# Fitting a minibinder to a bacterial MPN domain

The surface this binder covers is a mostly helical patch of a bacterial MPN domain-containing protein, where leucines lie among positively charged side chains. The 94-residue minibinder meets it with its first and third helices. All structures here are computed, and each verdict rests on a predicted score for the interface, not on a measured affinity.

Target sequence: MSIMRLPSGLRVGVQLVRQGKAKYGISITNPGEVLKLLVCLQKQDREHFLTIHLDSRNQILGMETVSIGSLNYSIVHPRECFKASLLLNAASMILVHNHPSGSLEPSEEDVSLTKRMIQAGRLLGIEVLDHVIISGDGYMSFKEKQMMSA

Starting binder: GEEEEEEFDEEKRELVDILGAVLDVALEEIENSEKLSEEEKEELKEEVKKLFAAAKKAIKKKGGDEAYDEAFKYKKKFVKMINKIAKIDEEEDN

Modelled complex:
């Protein structure tokens, strides 16, 4: 069984799938599906930052919790975020984090990080499709708000 | 000696750091290869480390768009090496 397991309410572990040989059978084509997949983030009392790594058919190859706690450029950094994508031979990535406050407004740091990730993805050939903020009030998608410019 | 170079700007550091992710993956692919001997693994690890050092030096000496072009050139070299190793390991499955 190759089920990727998400720890309830704490840390989301990434179980890396070998290149091209296994799938989780879950695809993501819109941000509402990100919220459905990660509904547990709506109730977290700390900020979690995750990457979702997708193949060319938008099927999930793996997910990784990059940081728990306040966003920190030293921890949430393109080099660390893209390692899983490279190991999984991903075609694309989605960035996700939650706001325990309930706010769906991106901070200046969220915007800056997204731009850096988009630029890194262009260099690496791994497209950053979206950045989704999750809170108790739902989600906010950078792509839906036309904020995916770098 | 001459002053070697100006201090890295943040964008050059990010380009080098992103190539560092590619280096890390290349080293892992080499180490995990089932078909390479330990001697071949060590030789390939040294080659990728030298390639990274060359990339870092080349990016350091460029400005703006030229630094990005250098990073892209070296990324292609790393990806070719990673794909070659992955292909070697997959060929026994056929």
């Amino acid at each position: 069984m190759s089920i990727m397991r998400l720890p309830s309410g704490l840390r989301v572990g990434v179980q890396l799938v070998r290149q091209g040989k296994a799938k989780y059978g879950i695809s993501i084509t819109n941000p509402g599906e990100v919220l459905k997949l990660l509904v547990c983030l709506q109730k977290q009392d700390r900020e979690h930052f995750l990457t979702i790594h997708l193949d060319s058919r938008n099927q999930i190859l793996g997910m990784e919790t990059v940081s728990i706690g306040s966003l920190n450029y030293s921890i949430v950094h393109p080099r660390e975020c893209f390692k899983a994508s490279l190991l999984l031979n991903a075609a694309s990535m989605i960035l996700v984090h939650n706001h325990p406050s309930g706010s769906l407004e991106p901070s200046e740091e969220d915007v800056s990080l997204t731009k850096r990730m988009i630029q890194a993805g262009r260099l690496l050939g791994i497209e950053v499709l979206d950045h989704v903020i999750i809170s108790g009030d739902g989600y906010m998608s950078f792509k839906e708000k036309q904020m995916m410019s770098a | 000696g001459e002053e070697e170079e100006e201090e890295f700007d943040e964008e050059k550091r990010e380009l080098v750091d992103i190539l560092g992710a590619v280096l890390d993956v290349a080293l892992e692919e080499i180490e995990n290869s089932e078909k390479l001997s330990e001697e071949e693994k060590e030789e390939l690890k040294e080659e990728v480390k030298k390639l990274f050092a060359a990339a870092k030096k080349a990016i350091k000496k460029k400005g703006g768009d030229e630094a990005y072009d250098e990073a892209f050139k070296y990324k292609k070299k790393f990806v070719k090496m990673i794909n070659k190793i992955a292909k070697i390991d997959e060929e026994e499955d056929n």

Each variant carries one binder mutation and is compared with the template, the best design up to that point.

## Around the target's leucines

Q: What does L15Y, in helix 1, do?

A: Computed binding goes down. The binder's L15 only grazes target L123, yet with tyrosine the model cannot place the binder reliably. So light a contact does not explain the loss.

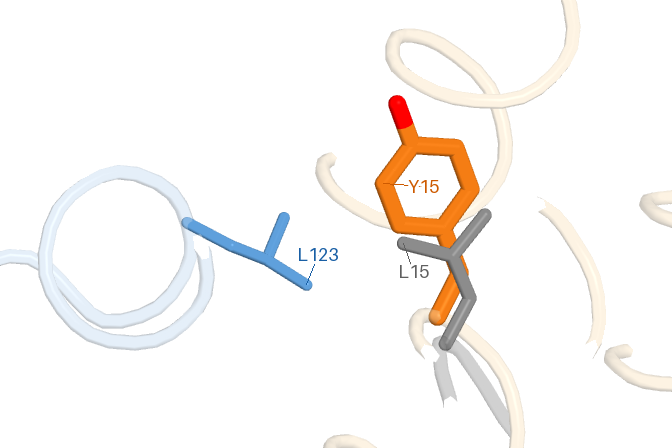
L15Y beside target L123, with the old side chain in gray, the new one in orange and target residues in blue. Only one of the repeated predictions is pictured each time, with dashes for its possible hydrogen bonds; the text goes by what most predictions agree on, which may be fewer bonds.

Q: How does A71I, in helix 3, fare?

A: It is far inferior by the score. Alanine rests against target L123, while the isoleucine variant has no dependable pose. A larger, branched side chain probably does not fit here.

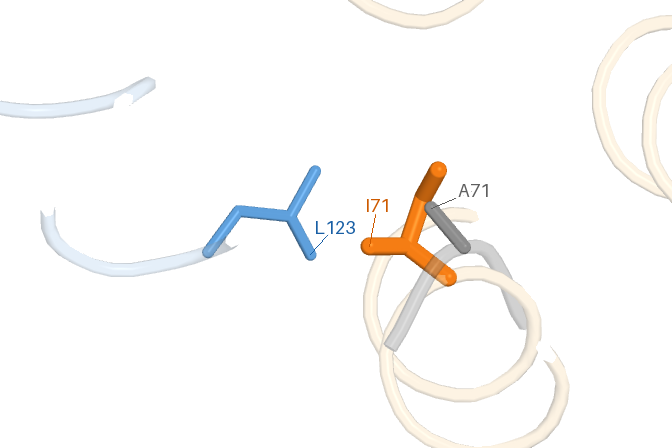
A71I in an overlay with target L123.

Q: What follows from A86R, also in helix 3?

A: A large predicted gain, and this variant becomes the template. Alanine makes no lasting contact, whereas the binder's new R86 hydrogen-bonds to the backbone of target L86 and L87. Arginine is long and rich in hydrogen-bond donors, which suits it to reaching exposed backbone carbonyls.

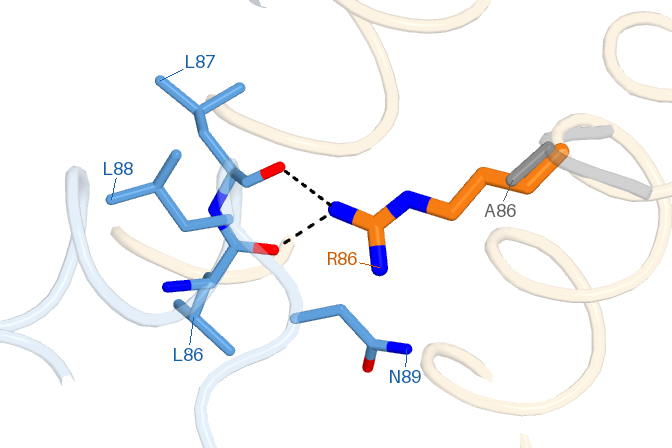
A86R in an overlay with target L86, L87, L88 and N89.

Q: And K75R, in the same helix?

A: Computed binding goes down. Lysine lies against target L124; arginine keeps that contact and adds a hydrogen bond to the backbone of target L123. The contacts do not account for the loss, and an extra hydrogen bond is no guarantee of improvement.

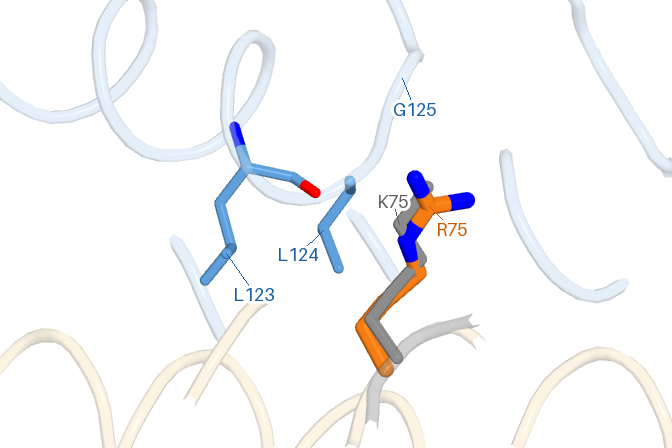
K75R near target L123, L124 and G125.

Q: What comes of Y68I, in helix 3?

A: The predicted loss is large. Tyrosine both presses on target L123 and hydrogen-bonds to its backbone, but isoleucine hardly reaches it. The ring and hydroxyl appear to do two jobs that a shorter aliphatic side chain cannot.

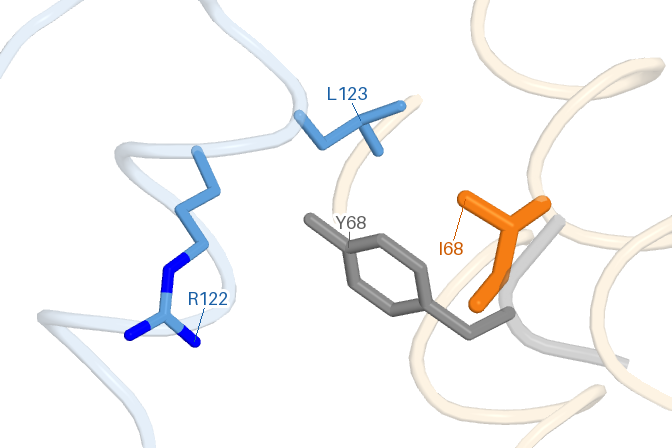
Y68I beside target R122 and L123.

## Target R79 and the nearby hydrophobic surface

Q: How does D17Q, in helix 1, compare?

A: Computed binding is essentially unchanged, so the template keeps D17. Aspartate sits against target R79 and forms a salt bridge with it, and glutamine substitutes a hydrogen bond. A neutral polar partner seems to serve about as well as a charged one.

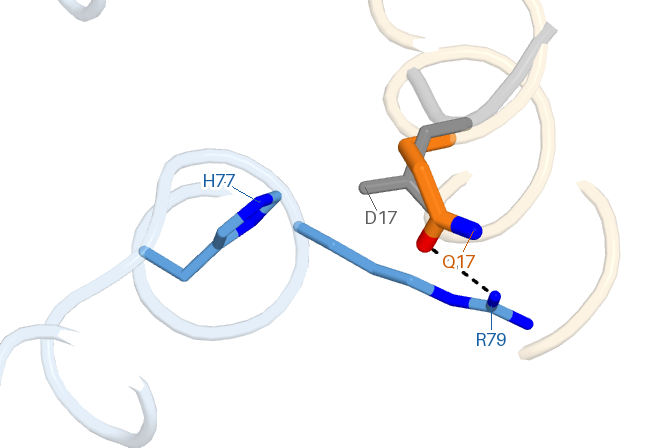
D17Q with target H77 and R79.

Q: What happens with A21K, a turn further along?

A: Computed binding falls steeply. Alanine tucks against target R79, and with lysine no trustworthy pose emerges. A long, positive side chain would likely be crowded here and repelled by target R79 and K83.

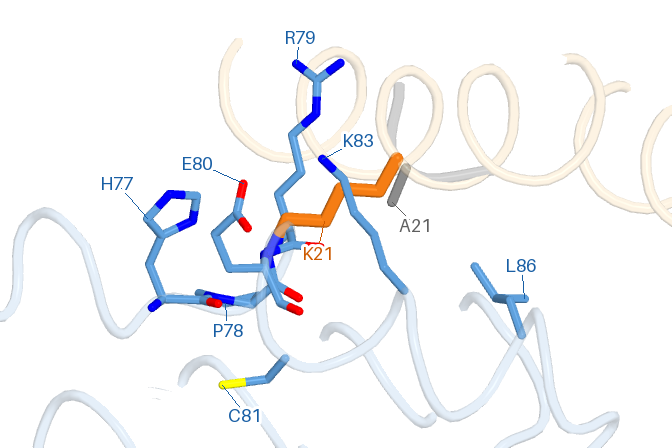
A21K in an overlay with target residues including P78, R79 and K83.

Q: Where does I18S, in helix 1, rank?

A: Far below the template by the score. Isoleucine nestles among target A120, L123 and L124, while the serine variant's placement is uncertain. Small, polar serine presumably leaves this hydrophobic patch unfilled.

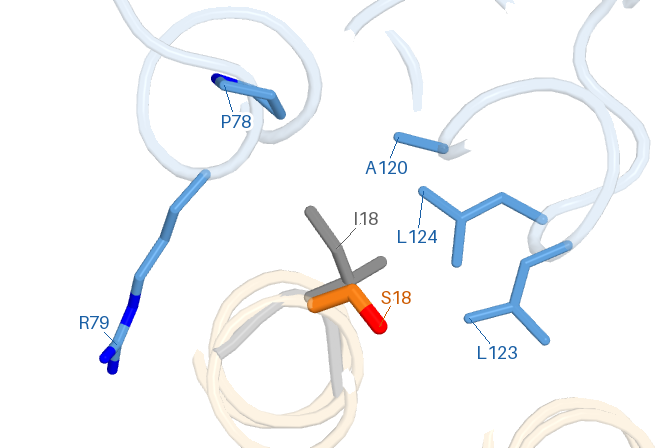
I18S in an overlay with target P78, R79, A120, L123 and L124.

Q: What is the effect of K75F, in helix 3?

A: It brings a large predicted loss. Lysine's contact with target L124 gives way to a complex the model cannot settle. Phenylalanine might seem a natural partner for leucine, but both it and arginine fall short, suggesting that a slim, flexible chain fits better than a broad, flat group.

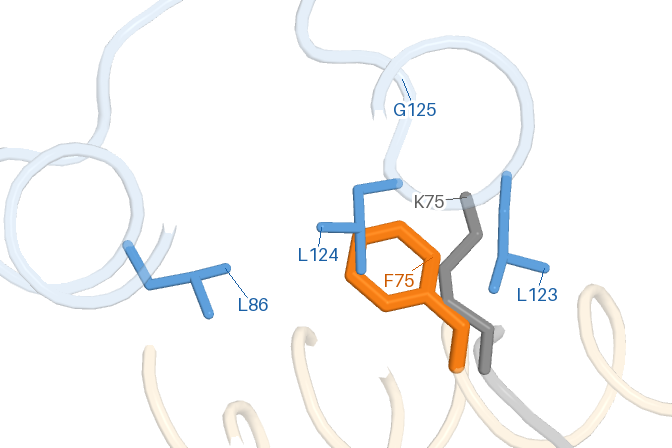
K75F near target L86, L123, L124 and G125.

## The side facing target K83, L86 and L87

Q: What does N32Q, late in helix 1, change?

A: The score is about level, and N32 stays. Neither amide contacts the target consistently. Elsewhere, binder D17 stops packing against target R79 and binder V25 against target K83, with no evident cost.

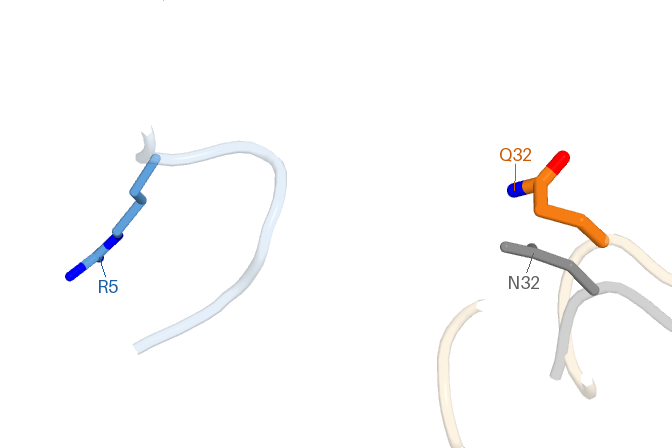
N32Q with target R5.

Q: How does R86N, in helix 3, turn out?

A: Computed binding drops sharply. Arginine's hydrogen bonds to the backbone of target L86 and L87 vanish, and asparagine finds no stable contact. Binder E29 gains a salt bridge with target R18, while binder V25 loses its packing on target K83. Asparagine can donate hydrogen bonds too, so its shortcoming is probably reach, as with alanine.

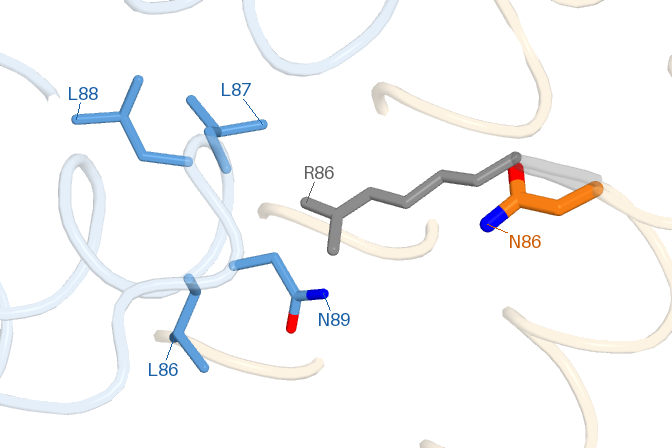
R86N near target L86, L87, L88 and N89.

Q: What about V25R, in helix 1?

A: This variant is much inferior by the score. Valine fits against target K83, L86 and L87, whereas arginine leaves the binding pose in doubt. It likely forces bulk and positive charge into a largely nonpolar spot beside a lysine.

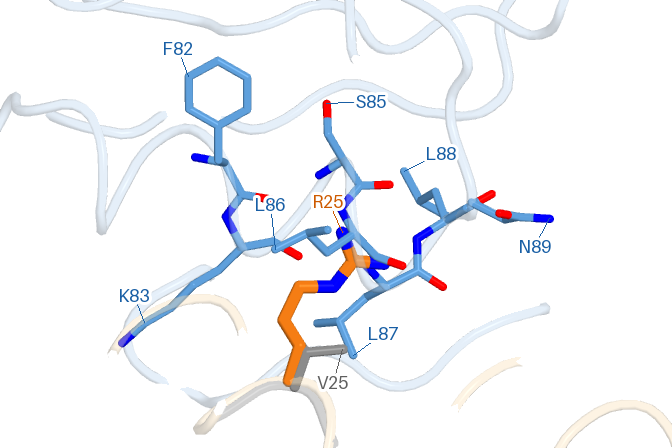
V25R in an overlay with target residues including K83, L86 and L87.

Q: What results from A21P, within the same helix?

A: The prediction is a heavy loss. Alanine's fit against target R79 is replaced by no reliable arrangement of the two chains. Proline lacks the backbone NH that a helix needs and may distort this one. Together with the lysine result, this suggests the position needs a residue that is both small and helix-friendly.

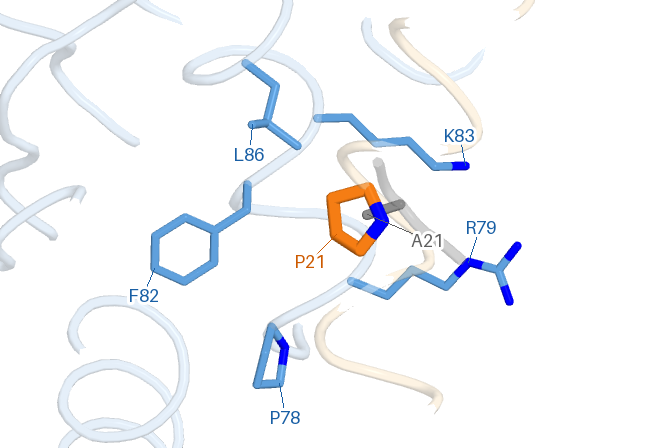
A21P in an overlay with target P78, R79, F82, K83 and L86.

## Across target R79, L87 and L123

Q: How does D17L, in helix 1, perform?

A: Computed binding goes down. Leucine still lies against target R79 but cannot form aspartate's salt bridge. Since glutamine holds level with a hydrogen bond, the position seems to need a polar partner for the arginine, charged or not.

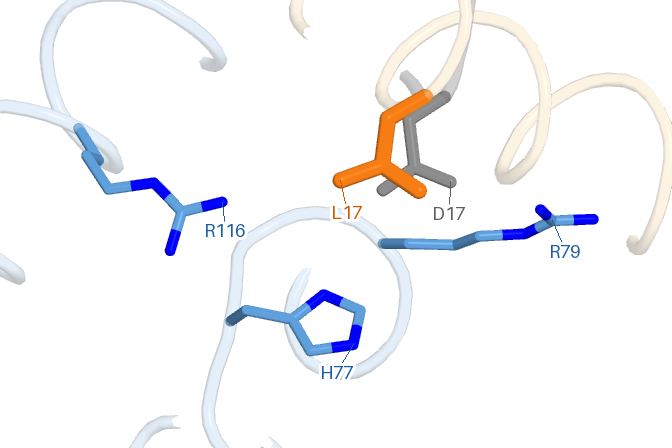
D17L with target H77, R79 and R116.

Q: What does E28I do in that helix?

A: It is superior by the score and becomes the template. Both glutamate and isoleucine lean on target L87, so the partner is unchanged. The likely difference is chemical: a hydrocarbon side chain covers leucine better than one ending in a water-seeking carboxylate.

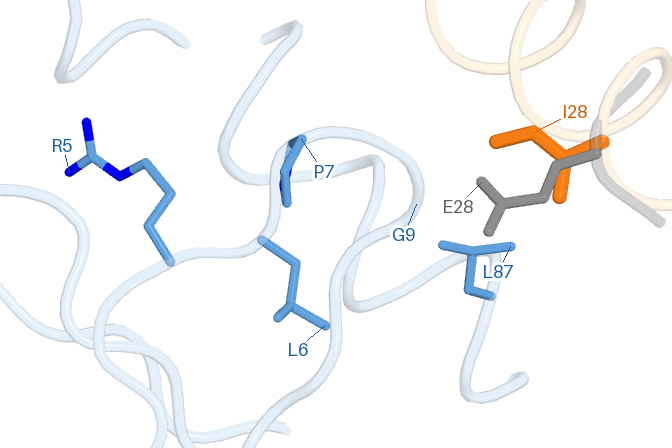
E28I with target L87 and residues including L6 and P7.

Q: How does A71V, in helix 3, score?

A: Computed binding goes down a long way. Valine touches target L123 as alanine does, and binder K75 even gains a hydrogen bond to the backbone of target L124, so the contacts do not explain it. Valine and isoleucine both branch close to the backbone, which may crowd this site or strain the helix.

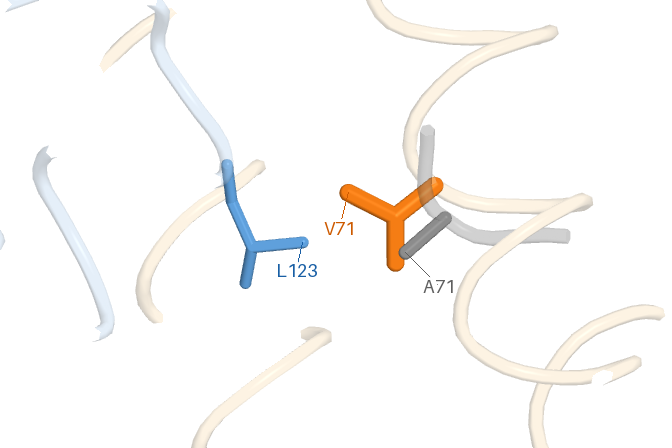
A71V beside target L123.

## What the target asks of a binder

The best design is A86R+E28I, far superior to the start by the score and with a confidently predicted interface.

Final binder: GEEEEEEFDEEKRELVDILGAVLDVALIEIENSEKLSEEEKEELKEEVKKLFAAAKKAIKKKGGDEAYDEAFKYKKKFVKMINKIRKIDEEEDN

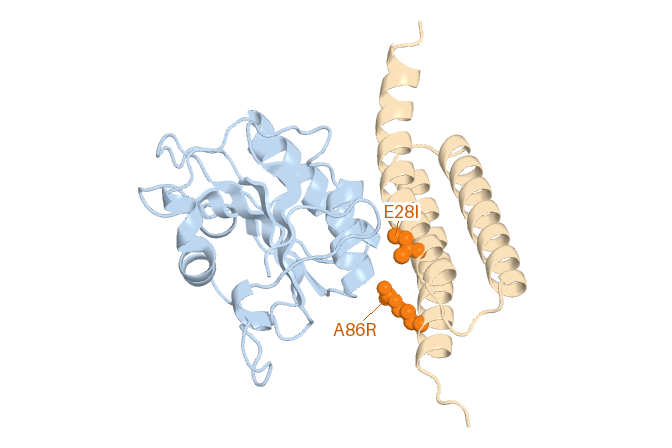
The whole final complex, with the target in pale blue, the binder in pale orange and the side chains that differ from the start as orange spheres.

The predictions favor hydrophobic cover for two leucine patches. Binder I18, Y68, A71, F72 and K75 gather around target L123 and L124, while binder V25 and I28 cover the patch at target L86 and L87. Binder position 68 does best with tyrosine's ring and hydroxyl, 75 with lysine, and 21 and 71 with alanine.

Polar contacts complete the modelled interface. Binder R86 reaches the target backbone, at L86 in the final model, and position 17 favors a polar side chain near target R79. Binder E14 pairs with target R116, and binder D24 with target R79 and K83, though E14, D24 and F72 are untested by mutation.

On the binder, the predictions argue against long positive side chains at 21 and 25, proline at 21, branching at 71, aromatics at 15 and 75, arginine at 75, leucine at 17, and shorter side chains at 18, 68 and 86.